Researcher: How does a small helical binder cover a surface where greasy aromatic side chains lie among charged groups and exposed backbone? That is the problem posed by this HEPN domain-containing protein from Candidatus Desantisbacteria.

The target is: MAKKYNSKDLIKYTVAQMKRRRYATAHAFWVFAFENFLEEAYKKVTGSEPDPNLTNREITDLLGRRGYNWRQLKNLNWKRNQIIHNAFINEDESGEFSRLTEELGYVIFNDKKSLKERKEEIDTELALE

The starting 63-residue minibinder is: MTLEEIFKQFDKDIKDGKSLDEAFDNAIKRVKEAIKENPDEKLEGILSLFEKIKKMMKKQGLI

Backbone model:
């Protein structure tokens, strides 16, 4: 039976991989986290899993009508597309990915606690070894 | 092969200039081999994630 990872697990795992300087793996987990967040949020507001044919844009538009920050979700979706098109390759020299990861963390956890403040939880995710 | 080693090899493949298709195929193969050696729900969960993102990229024409 496969373990089912939710968006909270995946964003913490993203940070864990960044700490290990596995940026390609971290970018992959960032994308997983965002995709699963959209599915989870969609189910929360509609009561159903999204139709497989719905685009991320369609889901973010619906979520915006349901009280989510539409501009923030559209920006995160645009960054997700950039990650995929740029082949998961960047070291985080500018700090942009670290900032994207914190932003996605705030969206997923829906609170003001930063991922830095979740150190104990993230250190536990490092035990995936 | 551990998950740590699988992730390190995924990063190495990308850094070595392998295509996304090849890097994800290699990661999937490595996880499948690890599952054969030691069936484990965490490994199966990771396999499912890699397969999902590869399927998504094929749907978008990236691989």
């Amino acid at each position: 039976m496969a373990k089912k990872y939710n968006s909270k697990d995946l964003i913490k795992y993203t940070v864990a991989q960044m700490k290990r300087r596995r940026y390609a793996t971290a970018h992959a987990f960032w994308v997983f986290a965002f995709e699963n967040f959209l599915e989870e949020a969609y189910k929360k507001v509609t009561g159903s899993e999204p139709d497989p044919n719905l685009t991320n844009r369609e889901i973010t538009d619906l979520l915006g009508r349901r009280g989510y920050n539409w501009r923030q979700l559209k920006n995160l979706n645009w960054k997700r597309n950039q990650i995929i098109h740029n082949a998961f390759i960047n070291e985080d020299e500018s700090g942009e990915f670290s900032r994207l990861t914190e932003e996605l963390g705030y969206v997923i956890f829906n609170d003001k606690k930063s991922l830095k403040e979740r150190k104990e939880e993230i250190d536990t995710e490092l035990a995936l070894e | 092969m551990t998950l740590e080693e699988i992730f390190k090899q995924f990063d190495k493949d990308i850094k070595d200039g392998k295509s996304l298709d090849e890097a994800f195929d290699n990661a999937i193969k490595r996880v499948k081999e690890a599952i054969k050696e030691n069936p484990d729900e965490k490994l199966e969960g990771i396999l499912s994630l890699f397969e999902k993102i590869k399927k998504m990229m094929k749907k978008q024409g990236l691989i």

Modeller: Every structure and binding change here is computed rather than measured. Each mutant carries swaps in the binder and is compared with the reference, the best design so far.

Researcher: I'm tempted to drop Lys42Tyr with Met56Phe. Would that mean missing a better binder?

Modeller: No, predicted binding declines sharply. Binder position 42 loses its backbone hydrogen bond to target Tyr5. The ring at 56 trades target Glu35 and Arg80 for Ala28 and Phe32, and the binder shifts. Either swap could be responsible.

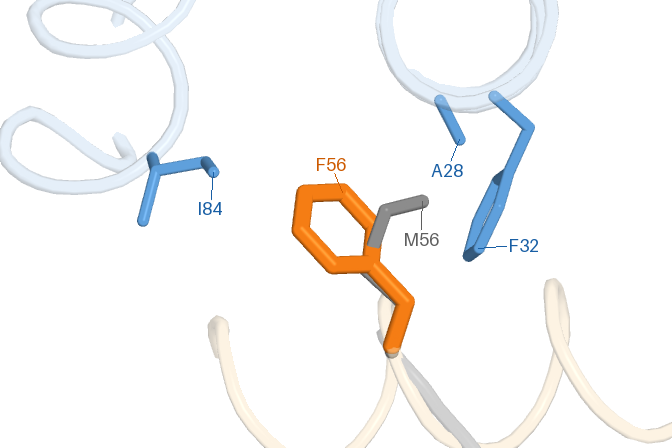
Met56Phe near target Ala28, Phe32 and Ile84, with the old binder laid onto the new pose (old side chain gray, new orange, target blue). These views use one predicted model apiece and draw its polar contacts as dashes; the description keeps to bonds found in a majority of the models.

Researcher: Say what Lys42Gln with Leu49Arg does to the interaction.

Modeller: It loosens the predicted interaction greatly, leaving no reliable placement. Binder Leu49 normally rests against target Tyr5 and Phe32, where burying a charge is probably costly, though position 42 may contribute.

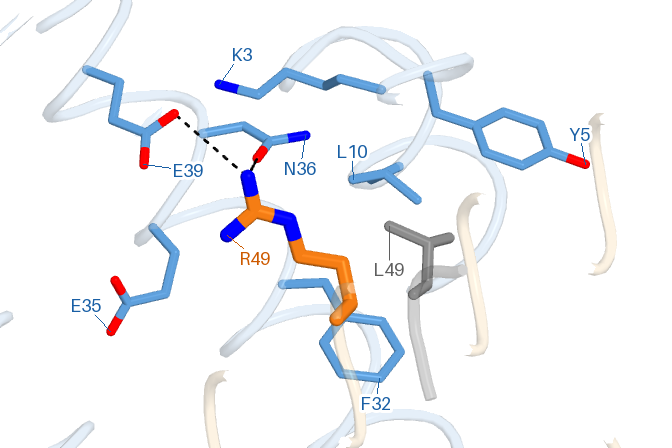
Leu49Arg near target Tyr5, Leu10 and Phe32.

Researcher: Do Phe7Gln, Asp11Pro and Leu20Pro leave affinity intact?

Modeller: No, predicted affinity drops steeply, and the pose becomes uncertain. In the reference, binder Phe7 meets target Gln17, Thr25 and Phe29, binder Asp11 hydrogen-bonds to target backbone, and binder Leu20 covers target Ala87 and Phe88. Besides removing those side chains, the mutant puts prolines into two helices, likely distorting them.

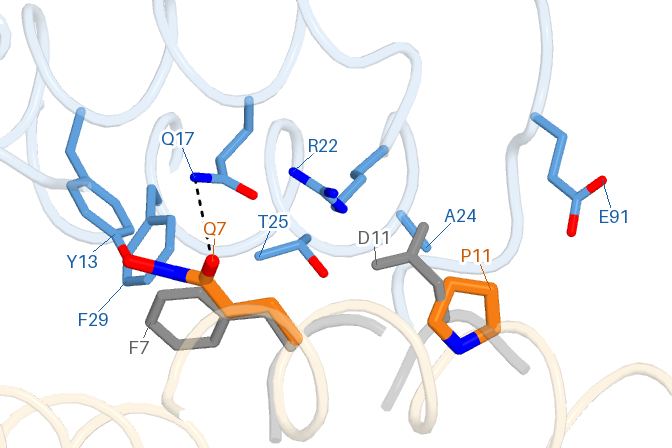
Phe7Gln and Asp11Pro near target Gln17, Arg22, Ala24, Thr25 and Phe29.

Researcher: Does the Glu41Asp, Glu44Trp and Met57Trp mutant bind more tightly than the reference?

Modeller: No, far less tightly in the prediction. Binder position 44 loses a hydrogen bond to target Met1, and binder Met56 leaves target Arg80. Yet binder Asp41 still bonds to target Lys3, and the tryptophan at 57 keeps target Ile84 and Phe88. The contacts hardly explain so large a fall.

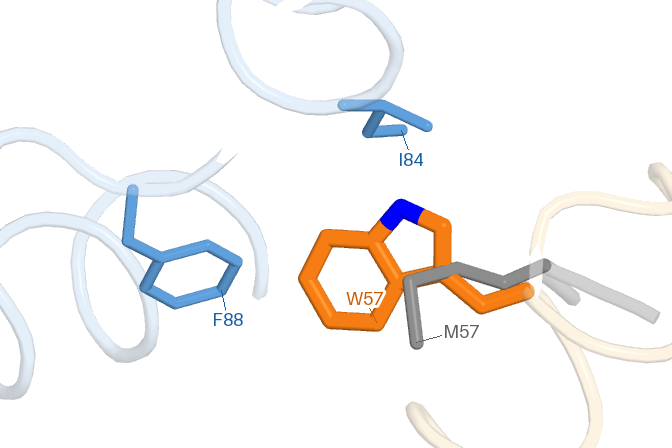
Met57Trp beside target Ile84 and Phe88.

Researcher: Would dropping Lys8Asp with Ser48Glu mean missing a better binder?

Modeller: Yes, keep it; it is predicted to bind better and becomes the reference. Binder Lys8 only grazes target Arg22, whereas aspartate forms a salt bridge with it. Binder position 48, previously free, just brushes target Ala2. Replacing a like charge with an opposite one plausibly helps, but neither swap is isolated.

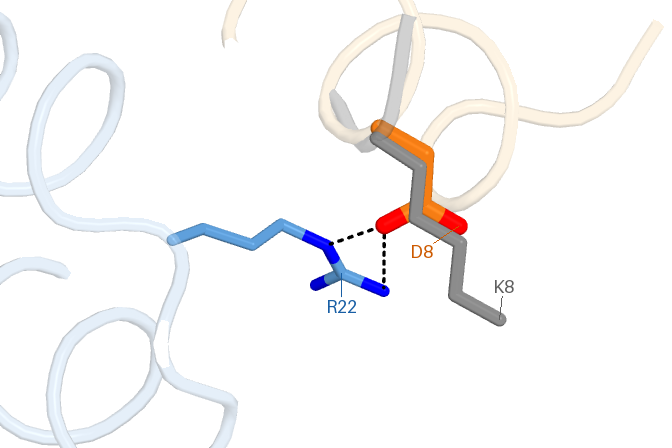
Lys8Asp beside target Arg22.

Researcher: What does Leu3Ala with Leu49Ile do to the interaction?

Modeller: It loosens the modelled interaction. The shortened binder residue 3 no longer reaches target Glu129. Isoleucine at 49 keeps target Phe29 and Phe32 and adds Tyr5, but binder Glu41 and Ile46 lose target Lys3 and Phe29, respectively. The different branching may disturb neighbouring packing.

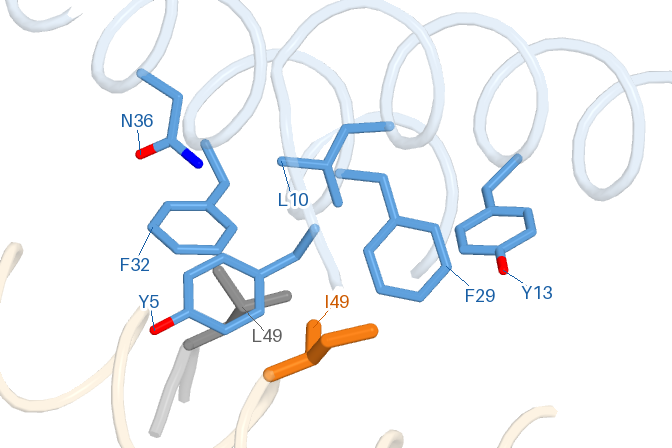
Leu49Ile among target Tyr5, Phe29 and Phe32.

Researcher: Is affinity intact after Glu4Gln, Asp8Pro and Glu48Ala?

Modeller: Yes, predicted affinity is about the same, so the reference stays. Binder position 4 gives up salt bridges to target Arg20 and Arg22, proline at 8 merely leans on that Arg22, and position 48 loses its faint contact. These bridges look dispensable, which weakens a simple charge explanation for the earlier gain.

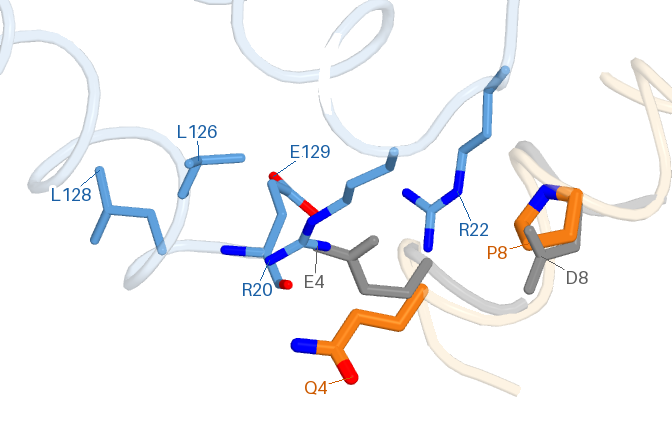
Glu4Gln and Asp8Pro near target Arg20, Arg22 and Glu129.

Researcher: Does Asp8Asn with Glu44Leu bind more tightly than the reference?

Modeller: No, about as tightly in the prediction, and neither swap is kept. Asparagine replaces the salt bridge to target Arg22 with a hydrogen bond, while leucine touches target Ala2 as glutamate does. A neutral polar partner for the arginine seems adequate.

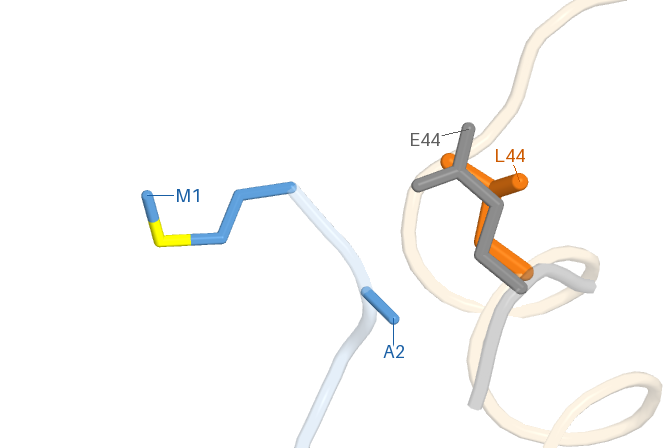
Glu44Leu beside target Met1 and Ala2.

Researcher: I'm tempted to drop Asp11Thr, Leu20Ile and Lys42Asp. Would I miss a better binder?

Modeller: No, computed binding declines heavily, with no dependable pose. Binder Asp11 normally hydrogen-bonds to the backbone of target Tyr23, Ala24 and Thr25, at the start of a helix. Such exposed amides suit a carboxylate, which threonine probably cannot mimic, though the other swaps may also hurt.

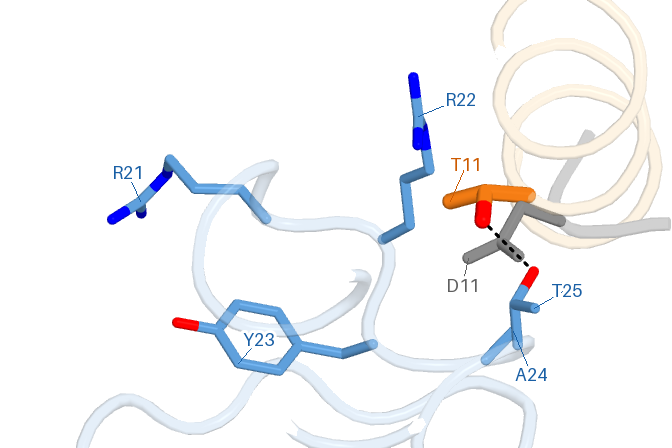
Asp11Thr beside target Arg22, Tyr23, Ala24 and Thr25.

Researcher: Say what Phe10Met with Ile14Met does to the interaction.

Modeller: It loosens the predicted interaction considerably. Binder position 10 keeps target Thr25 but loses Ala24, while binder position 14 keeps target Ala24 but loses Ile89. Both remain hydrophobic, so shape and rigidity probably matter here.

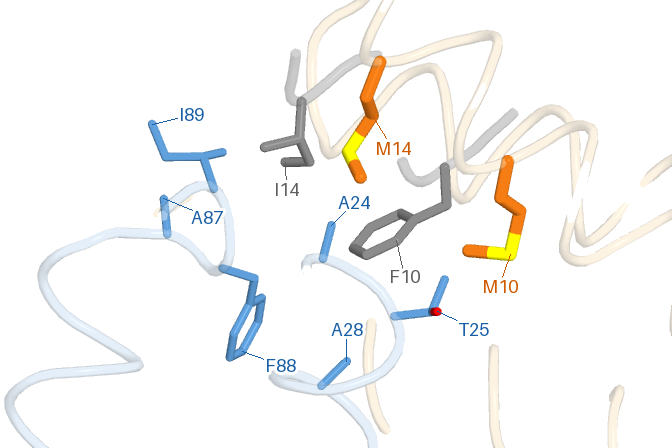
Phe10Met and Ile14Met near target Ala24, Thr25, Phe88 and Ile89.

Researcher: Do Asp11Ile, Leu20Met and Gly45Tyr leave affinity intact?

Modeller: No, expected affinity plunges, and no trustworthy placement emerges. Isoleucine's side chain cannot make the aspartate's hydrogen bonds. Binder Gly45 also skims target Ala2, Lys3 and Tyr5, where a ring might not fit. The causes cannot be separated.

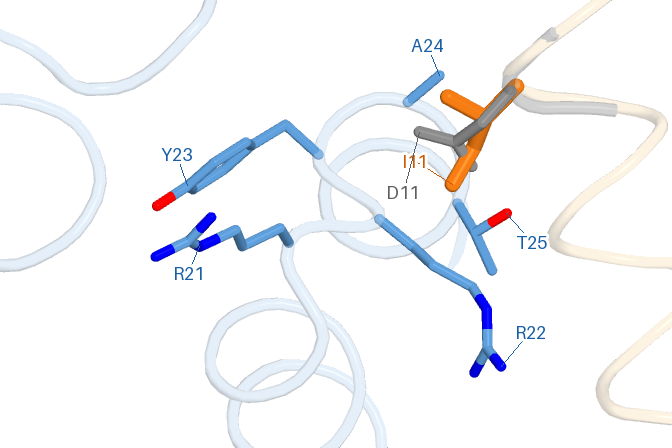
Asp11Ile near target Tyr23, Ala24 and Thr25, with the mutant laid onto the earlier design's pose.

Researcher: Does Glu4Asp with Asp11Val bind more tightly than the reference?

Modeller: No, it is predicted to bind much less tightly, with its position unresolved. Binder Glu4 has already lost its arginine salt bridges in a tolerated mutant, so suspicion falls on valine, which offers the target's backbone amides no partner.

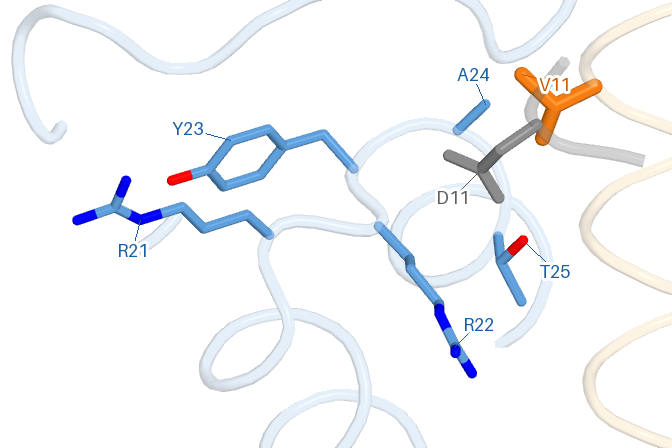
Asp11Val beside target Arg22, Tyr23, Ala24 and Thr25.

Researcher: If I drop Phe50Ser, do I miss a better binder?

Modeller: Yes, predicted binding improves, making this the reference. Binder Phe50 has no lasting target contact, and serine only grazes target Phe32. Elsewhere, binder Phe10, Leu20 and Leu49 gain target Phe88, Ile84 and Leu10, respectively. Removing bulk may let the helices settle more snugly.

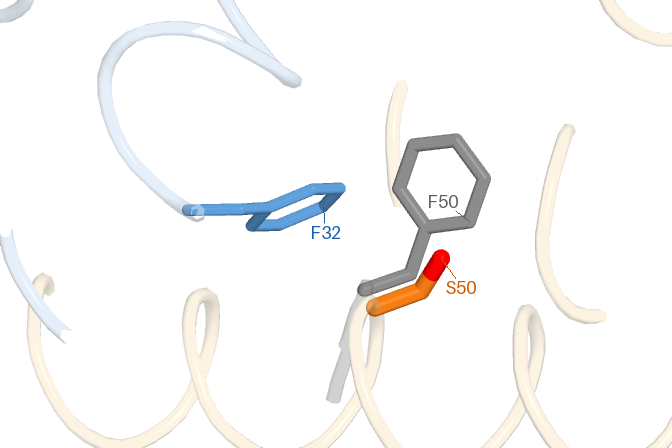
Phe50Ser near target Phe32.

Researcher: What does Asp11Gly do to the interaction?

Modeller: It loosens the modelled interaction drastically. The hydrogen bonds to target Tyr23, Ala24 and Thr25 vanish, leaving faint contact with target Ala24 and Glu91. This lone swap shows that the aspartate matters, although glycine may also destabilize the binder's helix.

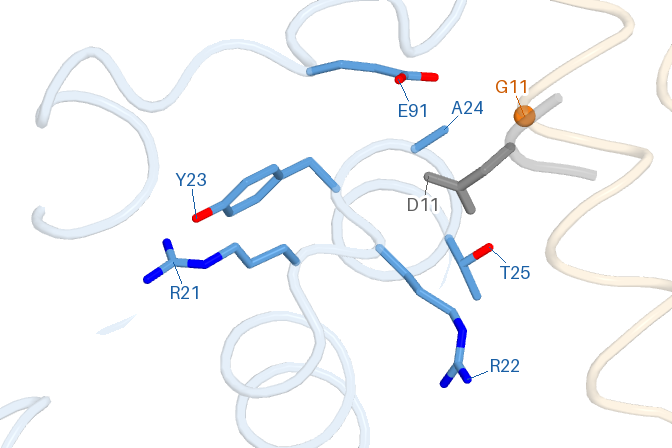
Asp11Gly near target Tyr23, Ala24, Thr25 and Glu91.

Researcher: Does affinity survive Glu4Ala, Ile46His and Gln60Met?

Modeller: Yes, predicted affinity holds, and the reference is unchanged. Binder position 4 again sheds its salt bridges. Histidine keeps isoleucine's partners, target Tyr5 and Phe29, adding a hydrogen bond to the former and contact with target Tyr13. Methionine trades a hydrogen bond to target Arg80 for packing against Ile84. Gains and losses may cancel.

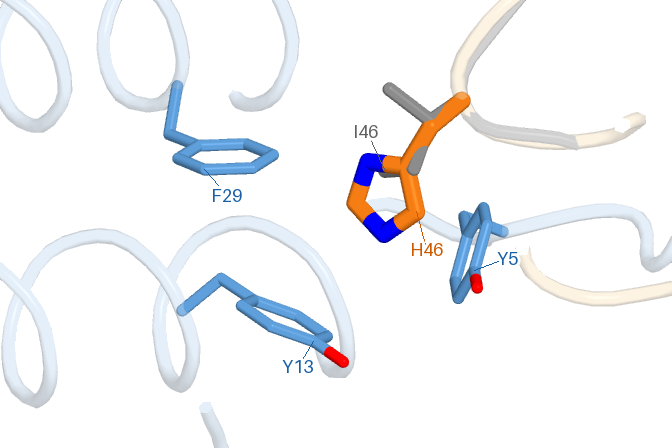
Ile46His among target Tyr5, Tyr13 and Phe29.

Researcher: Does the Phe7Leu, Lys52Ala and Leu62Asp mutant bind more tightly than the reference?

Modeller: Yes, more tightly in the prediction, so all three carry forward. Binder Asp62 still touches target Ile84 and adds a salt bridge to Arg80. Binder position 52 exchanges a salt bridge with target Glu39 for packing against Phe32. Leucine at 7 retains only target Arg22, while binder Leu49 gains target Tyr13 and Phe29. Both charge pairing and repacking could contribute.

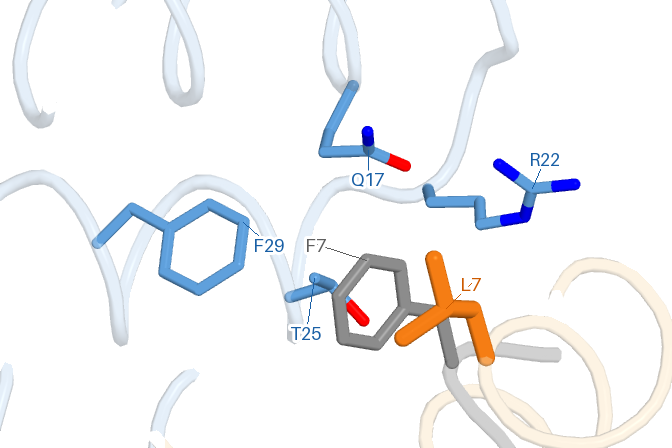
Phe7Leu near target Gln17, Arg22, Thr25 and Phe29.

Researcher: I'm tempted to drop Phe10Trp with Ile14Val. Would that cost me a better binder?

Modeller: No, predicted binding declines sharply. Both positions lose target Phe88, as does binder Phe24, and the tryptophan meets target Ala28 instead of Ala24. A larger ring beside a shorter neighbour apparently spoils this cluster's fit.

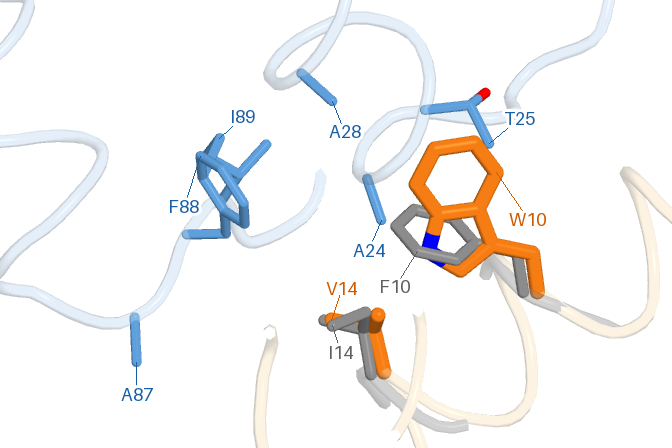
Phe10Trp and Ile14Val near target Ala24, Thr25, Ala28 and Phe88.

Researcher: Say what Leu7Tyr does to the interaction.

Modeller: Nothing notable; the predicted interaction holds, and leucine stays. Tyrosine keeps target Arg22 and recovers Gln17, Thr25 and Phe29, the original phenylalanine's partners. More contacts need not mean a better design.

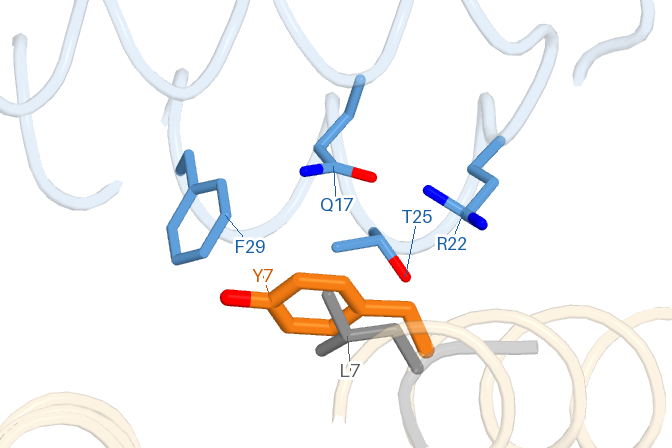
Leu7Tyr near target Gln17, Arg22, Thr25 and Phe29.

Researcher: Do Glu48Asp, Gln60Asp and Asp62Asn leave affinity intact?

Modeller: No, predicted affinity drops. In this reference, binder Glu48 pairs with target Lys4 and lies against Tyr5, and the shorter aspartate holds neither. The salt bridge to target Arg80 moves from binder position 62 to 60, which loses hydrogen bonds to target Glu35 and Asn56. Net charge is unchanged, suggesting that reach and placement matter.

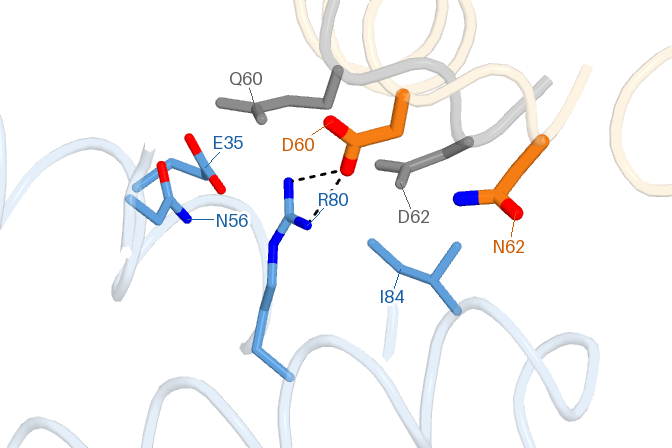
Gln60Asp and Asp62Asn near target Glu35, Asn56, Arg80 and Ile84.

Researcher: Which design is best overall?

Modeller: The one carrying Phe7Leu, Lys8Asp, Ser48Glu, Phe50Ser, Lys52Ala and Leu62Asp. It is predicted to bind far better than the start, with a confidently modelled interface.

Its sequence is: MTLEEILDQFDKDIKDGKSLDEAFDNAIKRVKEAIKENPDEKLEGILELSEAIKKMMKKQGDI

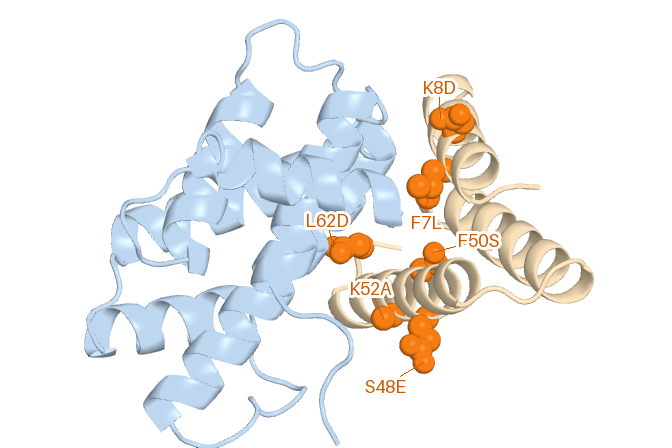
The final complex, target pale blue and binder pale orange, with side chains that differ from the start as orange spheres.

Researcher: What does this target want from a binder?

Modeller: The predictions most clearly favor aspartate at binder position 11, facing the backbone of target Tyr23 through Thr25. Every mutant replacing it fares far worse. They also favor closely fitted hydrophobic side chains: binder Phe10, Ile14, Leu20 and Phe24 around target Phe88, and binder Leu49, Ile53 and Met56 along the aromatic patch around target Phe32. Nearby, small serine beats phenylalanine at binder position 50, and alanine at 52 belongs to a favored combination.

At the edges, the best design pairs binder Asp8, Glu48 and Asp62 with target Arg22, Lys4 and Arg80, respectively, and uses binder Gln60 for hydrogen bonds, though none is tested alone. Binder positions 4, 7 and 8 allow some variety. The predictions argue against losing the aspartate at 11 or reshaping the pair at 10 and 14 and, less certainly, against a charge at 49, bulky rings at 56 or 57, or replacing binder Lys42.